# A nanobody meets the helices of a bacterial dehydrogenase

A leucine on one of the target's helices sat at the centre of this site, ringed by side chains from the nanobody's binding loops, or CDRs. The target was a stretch of a bacterial short-chain dehydrogenase/reductase (SDR).

Target sequence: MTANTQTQKQSSDTKLLENRVALVTGASRGIGAATAKLLASHGAAVGVNYYSSESAAQEVVDEITTNGGKAIAKT

Starting nanobody: QVQLVESGGGLVQAGGSLRLSCAASESTLSFDGFGWFRQAPGPEREFVATIIQRNGRTYYRNSVKGRFTISRDNAKNTVYLQMNNMKPEDTAVYYCAAMSILLGASISVQIYWGQGTQVTVSS

The predicted pose of the binder on its target:
Amino acid sequence: MTANTQTQKQSSDTKLLENRVALVTGASRGIGAATAKLLASHGAAVGVNYYSSESAAQEVVDEITTNGGKAIAKT
Amino acid sequence: QVQLVESGGGLVQAGGSLRLSCAASESTLSFDGFGWFRQAPGPEREFVATIIQRNGRTYYRNSVKGRFTISRDNAKNTVYLQMNNMKPEDTAVYYCAAMSILLGASISVQIYWGQGTQVTVSS
Repeated sequence: MTANTQTQKQSSDTKLLENRVALVTGASRGIGAATAKLLASHGAAVGVNYYSSESAAQEVVDEITTNGGKAIAKT
Repeated sequence: QVQLVESGGGLVQAGGSLRLSCAASESTLSFDGFGWFRQAPGPEREFVATIIQRNGRTYYRNSVKGRFTISRDNAKNTVYLQMNNMKPEDTAVYYCAAMSILLGASISVQIYWGQGTQVTVSS
């Protein structure tokens, strides 16, 4: 198990953010959308916050939930 | 200090292909994800593609799905963007990003950016 002794980035947990909740601002596109997907892929429940585009935020939510993550769109 | 250096940009005809590379100064295994962003004339960098380090899952901007592919080679500490069937609207400066989840009092994501590489698609 060379990875456990070399990097020590985190323990060998399967999802770093399991049972955590995150709100990502500006998350309907750009950097925020990428951030939301990253956090959800590590187990977080993600609020995808948007300013003006509910449809873009819902697309991010749909991509997250289709891949087994947890998200809602939020103003 | 993390450094990311993009290469492979240039001029391409519409319908053509380019492959961008992003060489990381540190092991790509130490990051949680990577992305490509682009900026045409205008105020914002737009998301193009991301790859999650943990499981290799990819996400794409809708307008590039089926044409662009993000990948990484952890042995070479390099992230790639293969761009096929390119269109004039793909013209932009392309930026590589590396992302790390930081756990403190709250969750945050540190983003490291490259310097950018120009991609120009002529009609």

All structures and outcomes here were predicted by a model, and none was measured. Residues are numbered sequentially along each chain, not by an antibody scheme. Each mutant was made from the best design so far and compared with it.

## The loops around target Leu38

The first replacement, p.Val109Asp, changed a CDR3 valine that rested against the target's Thr35, Leu38 and Leu39. Compared with the starting design, the mutant was predicted to bind far more weakly. It had no reliable pose, but burying a charge beside leucines was probably costly.

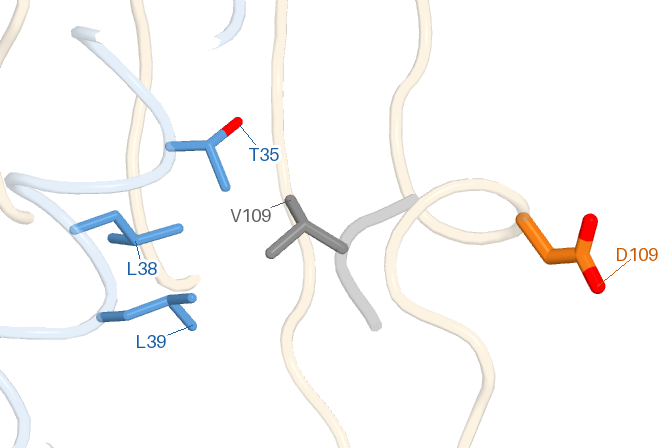
Here p.Val109Asp is overlaid on the earlier pose, with the old side chain gray, the new one orange, and target Thr35, Leu38 and Leu39 blue. Here and below, any dashes link polar atoms that lie close in one sampled model; the discussion ignores those that don't recur across predictions.

Also in CDR3, p.Ile101Gln replaced an isoleucine nestled among the target's Leu16, Leu17, Leu38, Leu39 and His42. It severely impaired predicted binding. The model could not place the mutant with confidence, and a polar amide likely suited this oily pocket poorly.

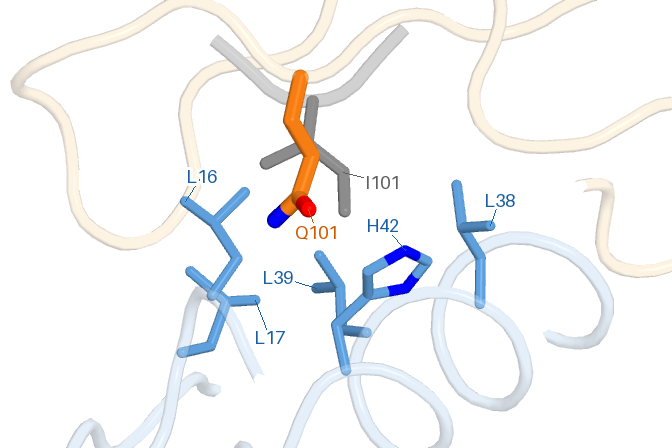
An overlay of p.Ile101Gln on the earlier pose shows target Leu16, Leu17, Leu38, Leu39 and His42.

In CDR2, p.Ile52Phe enlarged a side chain touching the target's Leu38 and Ser41. For this binder, it hindered modelled binding. No convincing pose emerged, so crowding by the rigid ring was only a possible explanation.

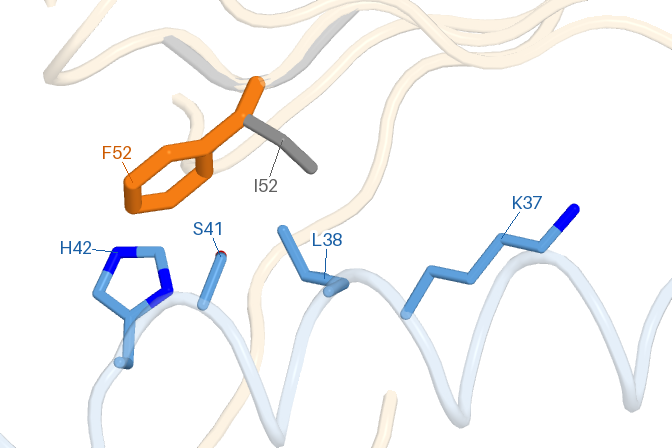
The p.Ile52Phe mutant is laid onto the earlier pose beside target Leu38 and Ser41.

## The end of CDR3 and the rim at target Asn67

The replacement p.Ile111Val shortened a CDR3 residue that only grazed the target's Ile31. According to the model, it likely enhanced binding, and it was carried forward. Valine settled against that isoleucine, perhaps because its smaller size allowed a closer fit.

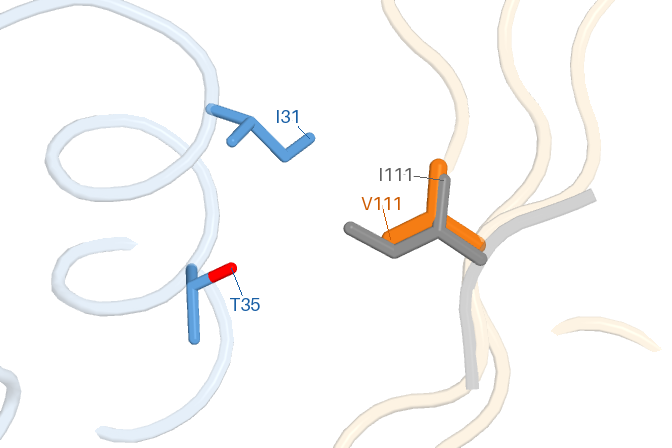
The p.Ile111Val replacement is shown with target Ile31 and Thr35.

In CDR2, p.Arg57Tyr replaced an arginine that lay against the target's Asn67 and hydrogen-bonded to it. The mutant and the best design so far were predicted to bind about equally, so arginine stayed. Tyrosine hardly reached that asparagine, but the binder's Tyr59 gained a hydrogen bond to it, possibly compensating.

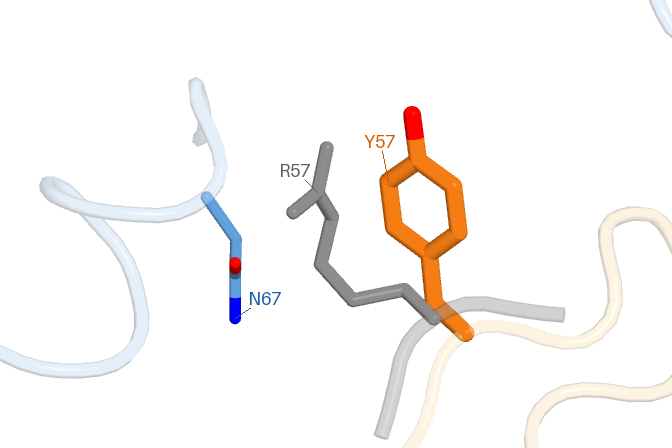
Target Asn67 appears beside p.Arg57Tyr.

Nearby, p.Tyr59Glu replaced a CDR2 ring lying across the target's Lys37, Glu63 and Asn67. It made little difference to predicted binding and was not kept. The glutamate hydrogen-bonded to target Asn67 but sat near the like-charged Glu63. The binder also lost contacts from Phe47 to target Ala34 and Arg54 to target Lys15, along with Arg57's hydrogen bond. The new bond may have offset these costs.

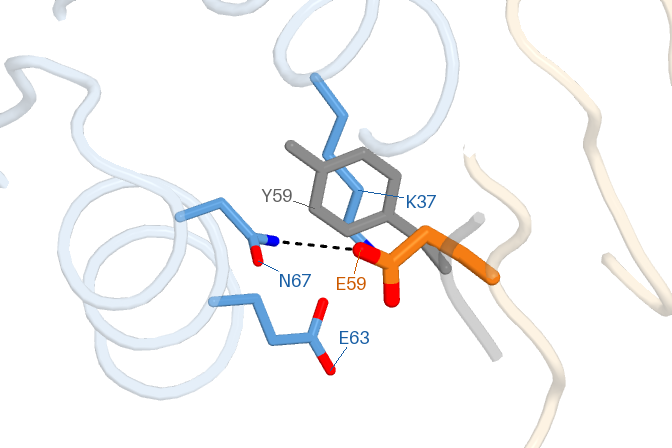
The p.Tyr59Glu replacement is drawn with target Lys37, Glu63 and Asn67.

Next, p.Arg57Leu changed the same arginine that bonded to target Asn67. For this binder, it helped predicted binding and joined the best design so far. Leucine kept the packing without the hydrogen bond. Unlike tyrosine it stayed close, and it may have been cheaper to immobilize than a flexible arginine.

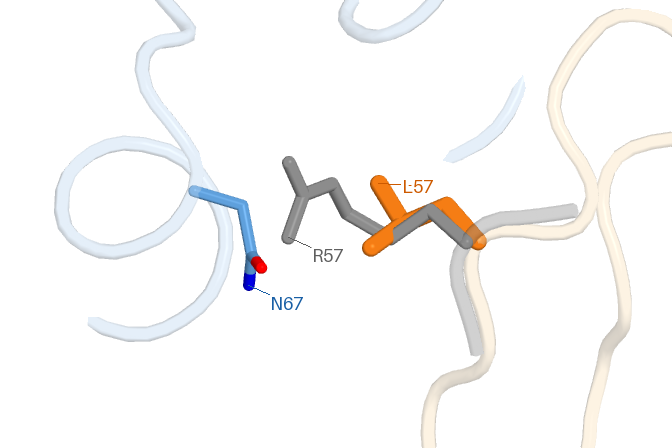
Target Asn67 is shown with p.Arg57Leu.

## CDR1 and the surrounding contacts

In CDR1, p.Gly33Pro replaced a glycine that brushed the target's Leu38. The model suggested sharply diminished binding and found no dependable pose. Proline may have blocked a backbone shape that glycine allowed, or simply lacked room.

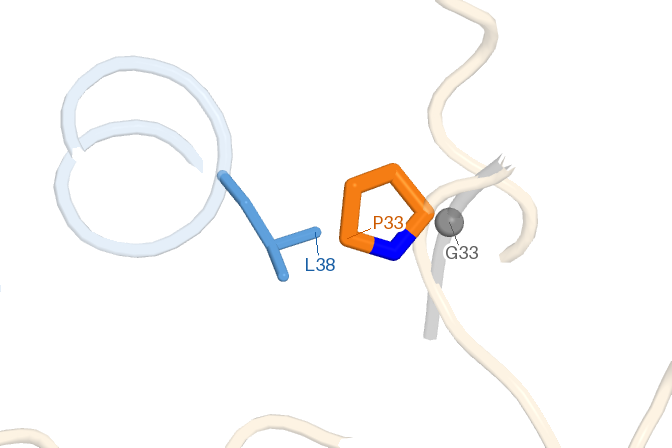
An overlay places p.Gly33Pro on the earlier pose near target Leu38.

Back in CDR3, p.Val111Phe enlarged the valine resting on target Ile31. Against the best design so far, the mutant was predicted to bind more weakly. The ring kept that contact, but the binder's framework Phe37 lost touch with target Gly30, suggesting that the bulk nudged the surfaces apart.

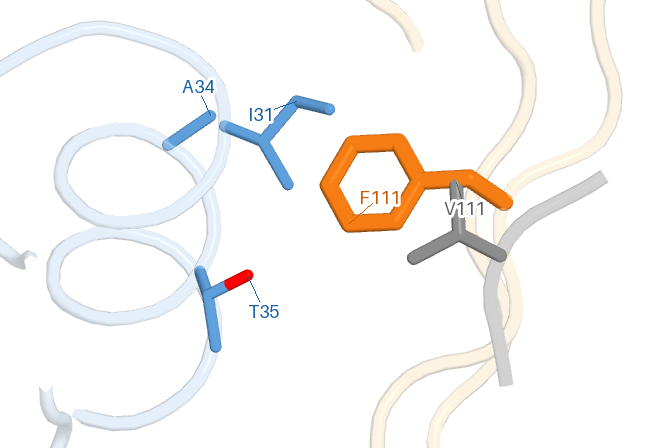
The p.Val111Phe replacement appears with target Ile31, Ala34 and Thr35.

The replacement p.Asp32Glu lengthened a CDR1 acid that at this stage leaned on target Leu38. It left computed binding about the same, and aspartate stayed. Glutamate also reached target His42, apparently to little benefit.

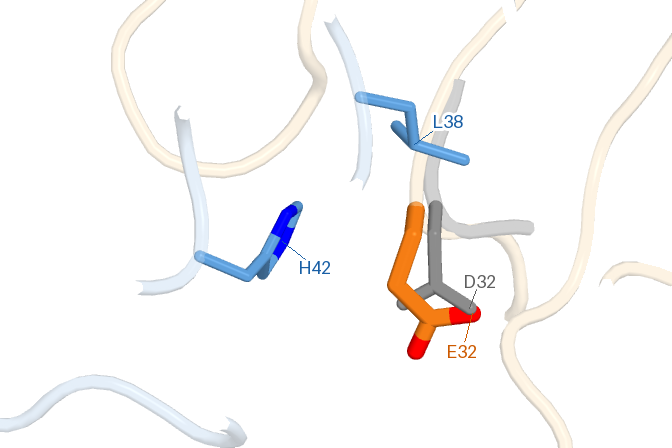
Target Leu38 and His42 accompany p.Asp32Glu.

Next door, p.Phe31Leu changed a CDR1 residue with no persistent target contact. For this nanobody, it helped modelled binding and was carried forward. Leucine made no lasting contact either, so the contacts did not explain the gain. An effect on loop shape was one possibility.

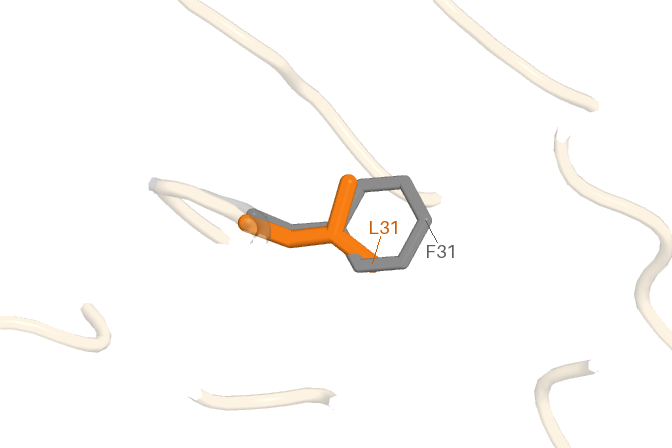
The p.Phe31Leu replacement is shown with no target residue near enough to draw.

In CDR2, p.Tyr59Asn shrank the side chain spanning target Lys37, Glu63 and Asn67. From what the model said, it likely diminished binding. Asparagine only skimmed those residues, while the binder's Phe37 lost target Ala34 and its Phe47 lost target Gly30 and Ala34. Binder Ile107 gained packing and a backbone hydrogen bond with target Ala3, seemingly too little to compensate.

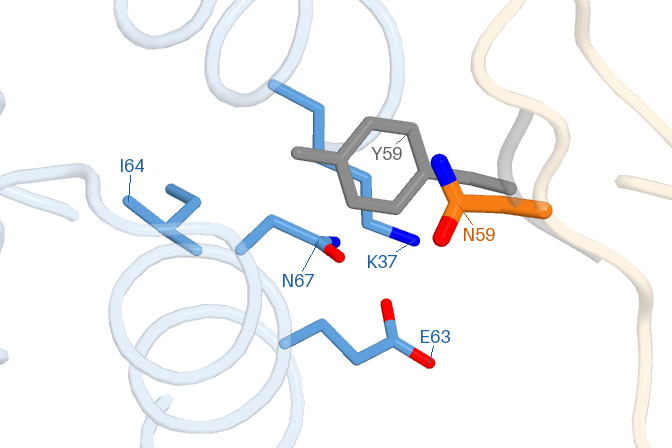
Target Lys37, Glu63, Ile64 and Asn67 are drawn around p.Tyr59Asn.

With p.Asp32Leu, the CDR1 acid beside target Leu38 became hydrophobic. This mutant was predicted to bind far more weakly than the best design so far. Leucine touched target His42 instead, the binder's Phe37 and Met99 lost target Ala34, and its Ile101 lost target Leu16. Since glutamate was tolerated, an acid here may have helped seat the loops.

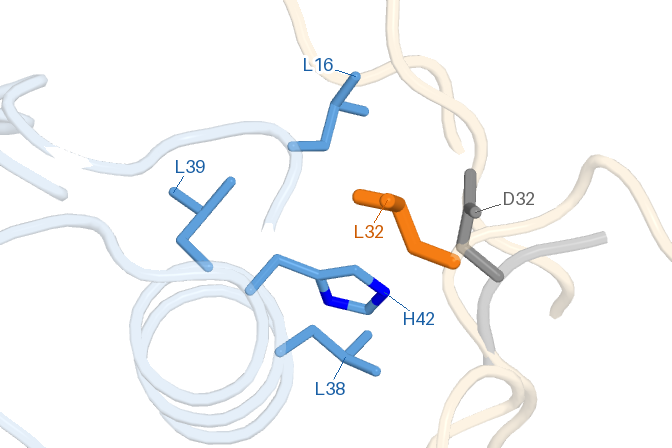
The p.Asp32Leu replacement appears with target Leu16, Leu38, Leu39 and His42.

## The leucine patch and its borders

In CDR3, p.Ile107Asp replaced an isoleucine lying against the target's Leu17, Arg20 and Leu39. It greatly impaired predicted binding. Aspartate formed a salt bridge with target Arg20 but gave up the leucine contacts, which were probably worth more.

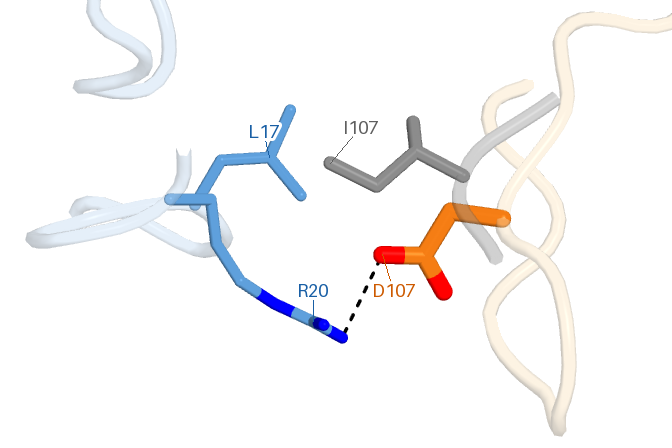
For p.Ile107Asp, the old binder is laid onto the new pose beside target Leu17 and Arg20.

Then p.Ile101Gln recurred in the updated design, where the isoleucine still sat among the target's leucines and His42. It again strongly hindered modelled binding. No trustworthy pose appeared, consistent with a pocket that still needed a nonpolar occupant.

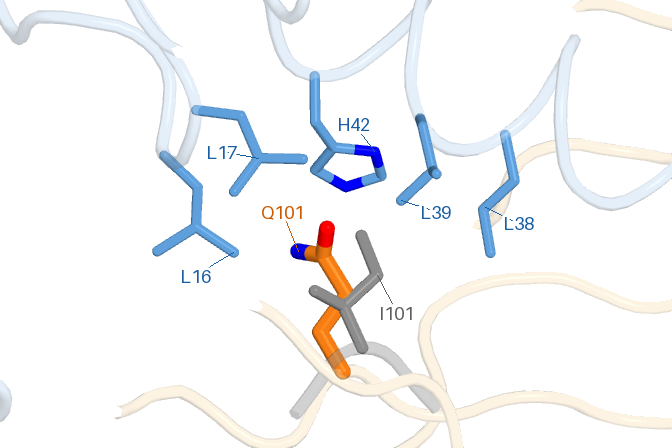
The repeated p.Ile101Gln is overlaid on the earlier pose among target Leu16, Leu17, Leu38, Leu39 and His42.

The replacement p.Gly33Tyr put a ring where the CDR1 glycine had lightly met target Leu38. By the model's account, it likely diminished binding by a wide margin. The pose was uncertain, but as with proline, limited space or a need for glycine's flexibility seemed plausible.

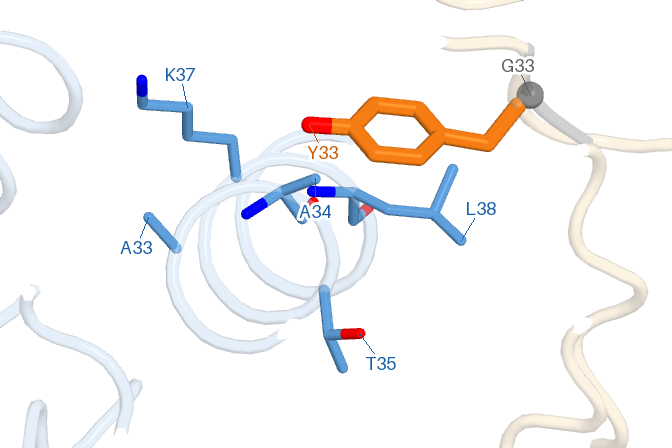
An overlay on the earlier pose shows p.Gly33Tyr near target Ala34, Lys37 and Leu38.

In CDR2, p.Tyr59Ile swapped the ring over target Lys37, Glu63 and Asn67 for a branched side chain. Relative to the best design so far, predicted binding was far weaker. Isoleucine kept target Lys37 and Glu63 but lost Asn67, and binder Phe47 left target Gly30 and Ala34. Holding target Asn67 may have mattered, since tyrosine and glutamate did so while asparagine and isoleucine fell short.

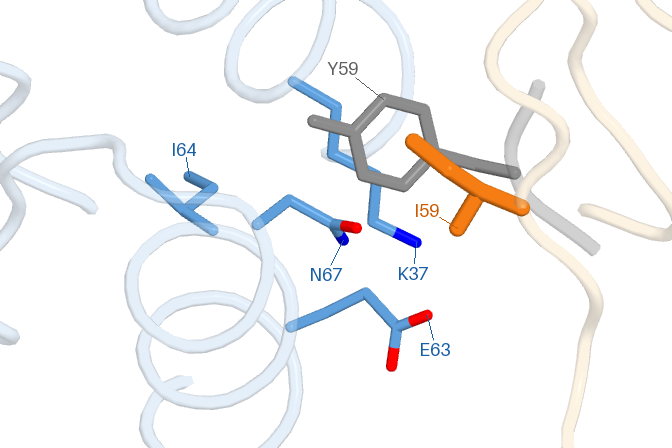
The p.Tyr59Ile replacement is shown with target Lys37, Glu63, Ile64 and Asn67.

In CDR3, p.Val109His replaced the valine touching target Thr35, Leu38 and Leu39. It badly impaired computed binding. Histidine met target Thr35 and hydrogen-bonded to it but lost the leucines, again suggesting a need for hydrophobic packing here.

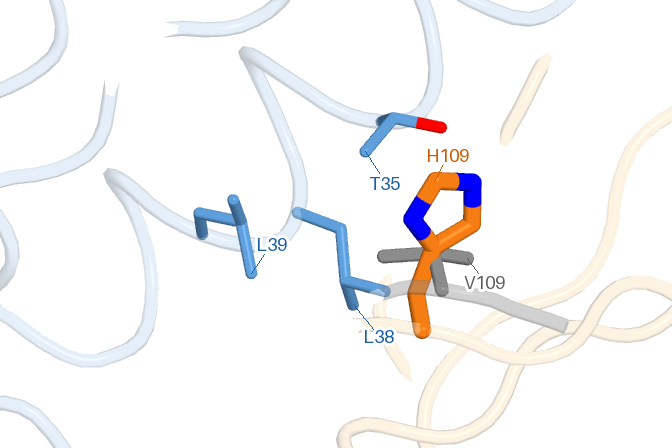
Target Thr35, Leu38 and Leu39 are drawn with p.Val109His.

## The interface as a whole

The best design overall carried p.Ile111Val, p.Arg57Leu and p.Phe31Leu. It was predicted to bind far better than the start, though its modelled interface was only moderately certain.

Final nanobody: QVQLVESGGGLVQAGGSLRLSCAASESTLSLDGFGWFRQAPGPEREFVATIIQRNGLTYYRNSVKGRFTISRDNAKNTVYLQMNNMKPEDTAVYYCAAMSILLGASISVQVYWGQGTQVTVSS

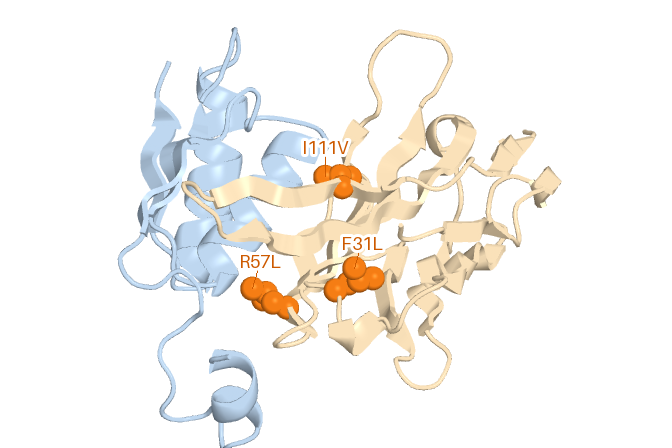
The final complex shows the target in pale blue and the binder in pale orange, with the side chains from p.Phe31Leu, p.Arg57Leu and p.Ile111Val as orange spheres.

The predictions favored aliphatic CDR3 side chains, with the binder's Ile101, Ile107 and Val109 covering the target's leucine patch. Polar or charged replacements there fared far worse, even when they gained a salt bridge or hydrogen bond. Framework Phe37 and Phe47 lay against the target helix at Gly30 and Ala34, contacts that several poorer mutants eroded, though neither residue was itself replaced.

Around that core, the model preferred a binder with valine at 111, leucine at 31 and 57, an acid at 32, and a side chain at 59 able to hold target Asn67. It disfavored phenylalanine at binder positions 52 and 111, and strongly disfavored trading Gly33 for proline or tyrosine.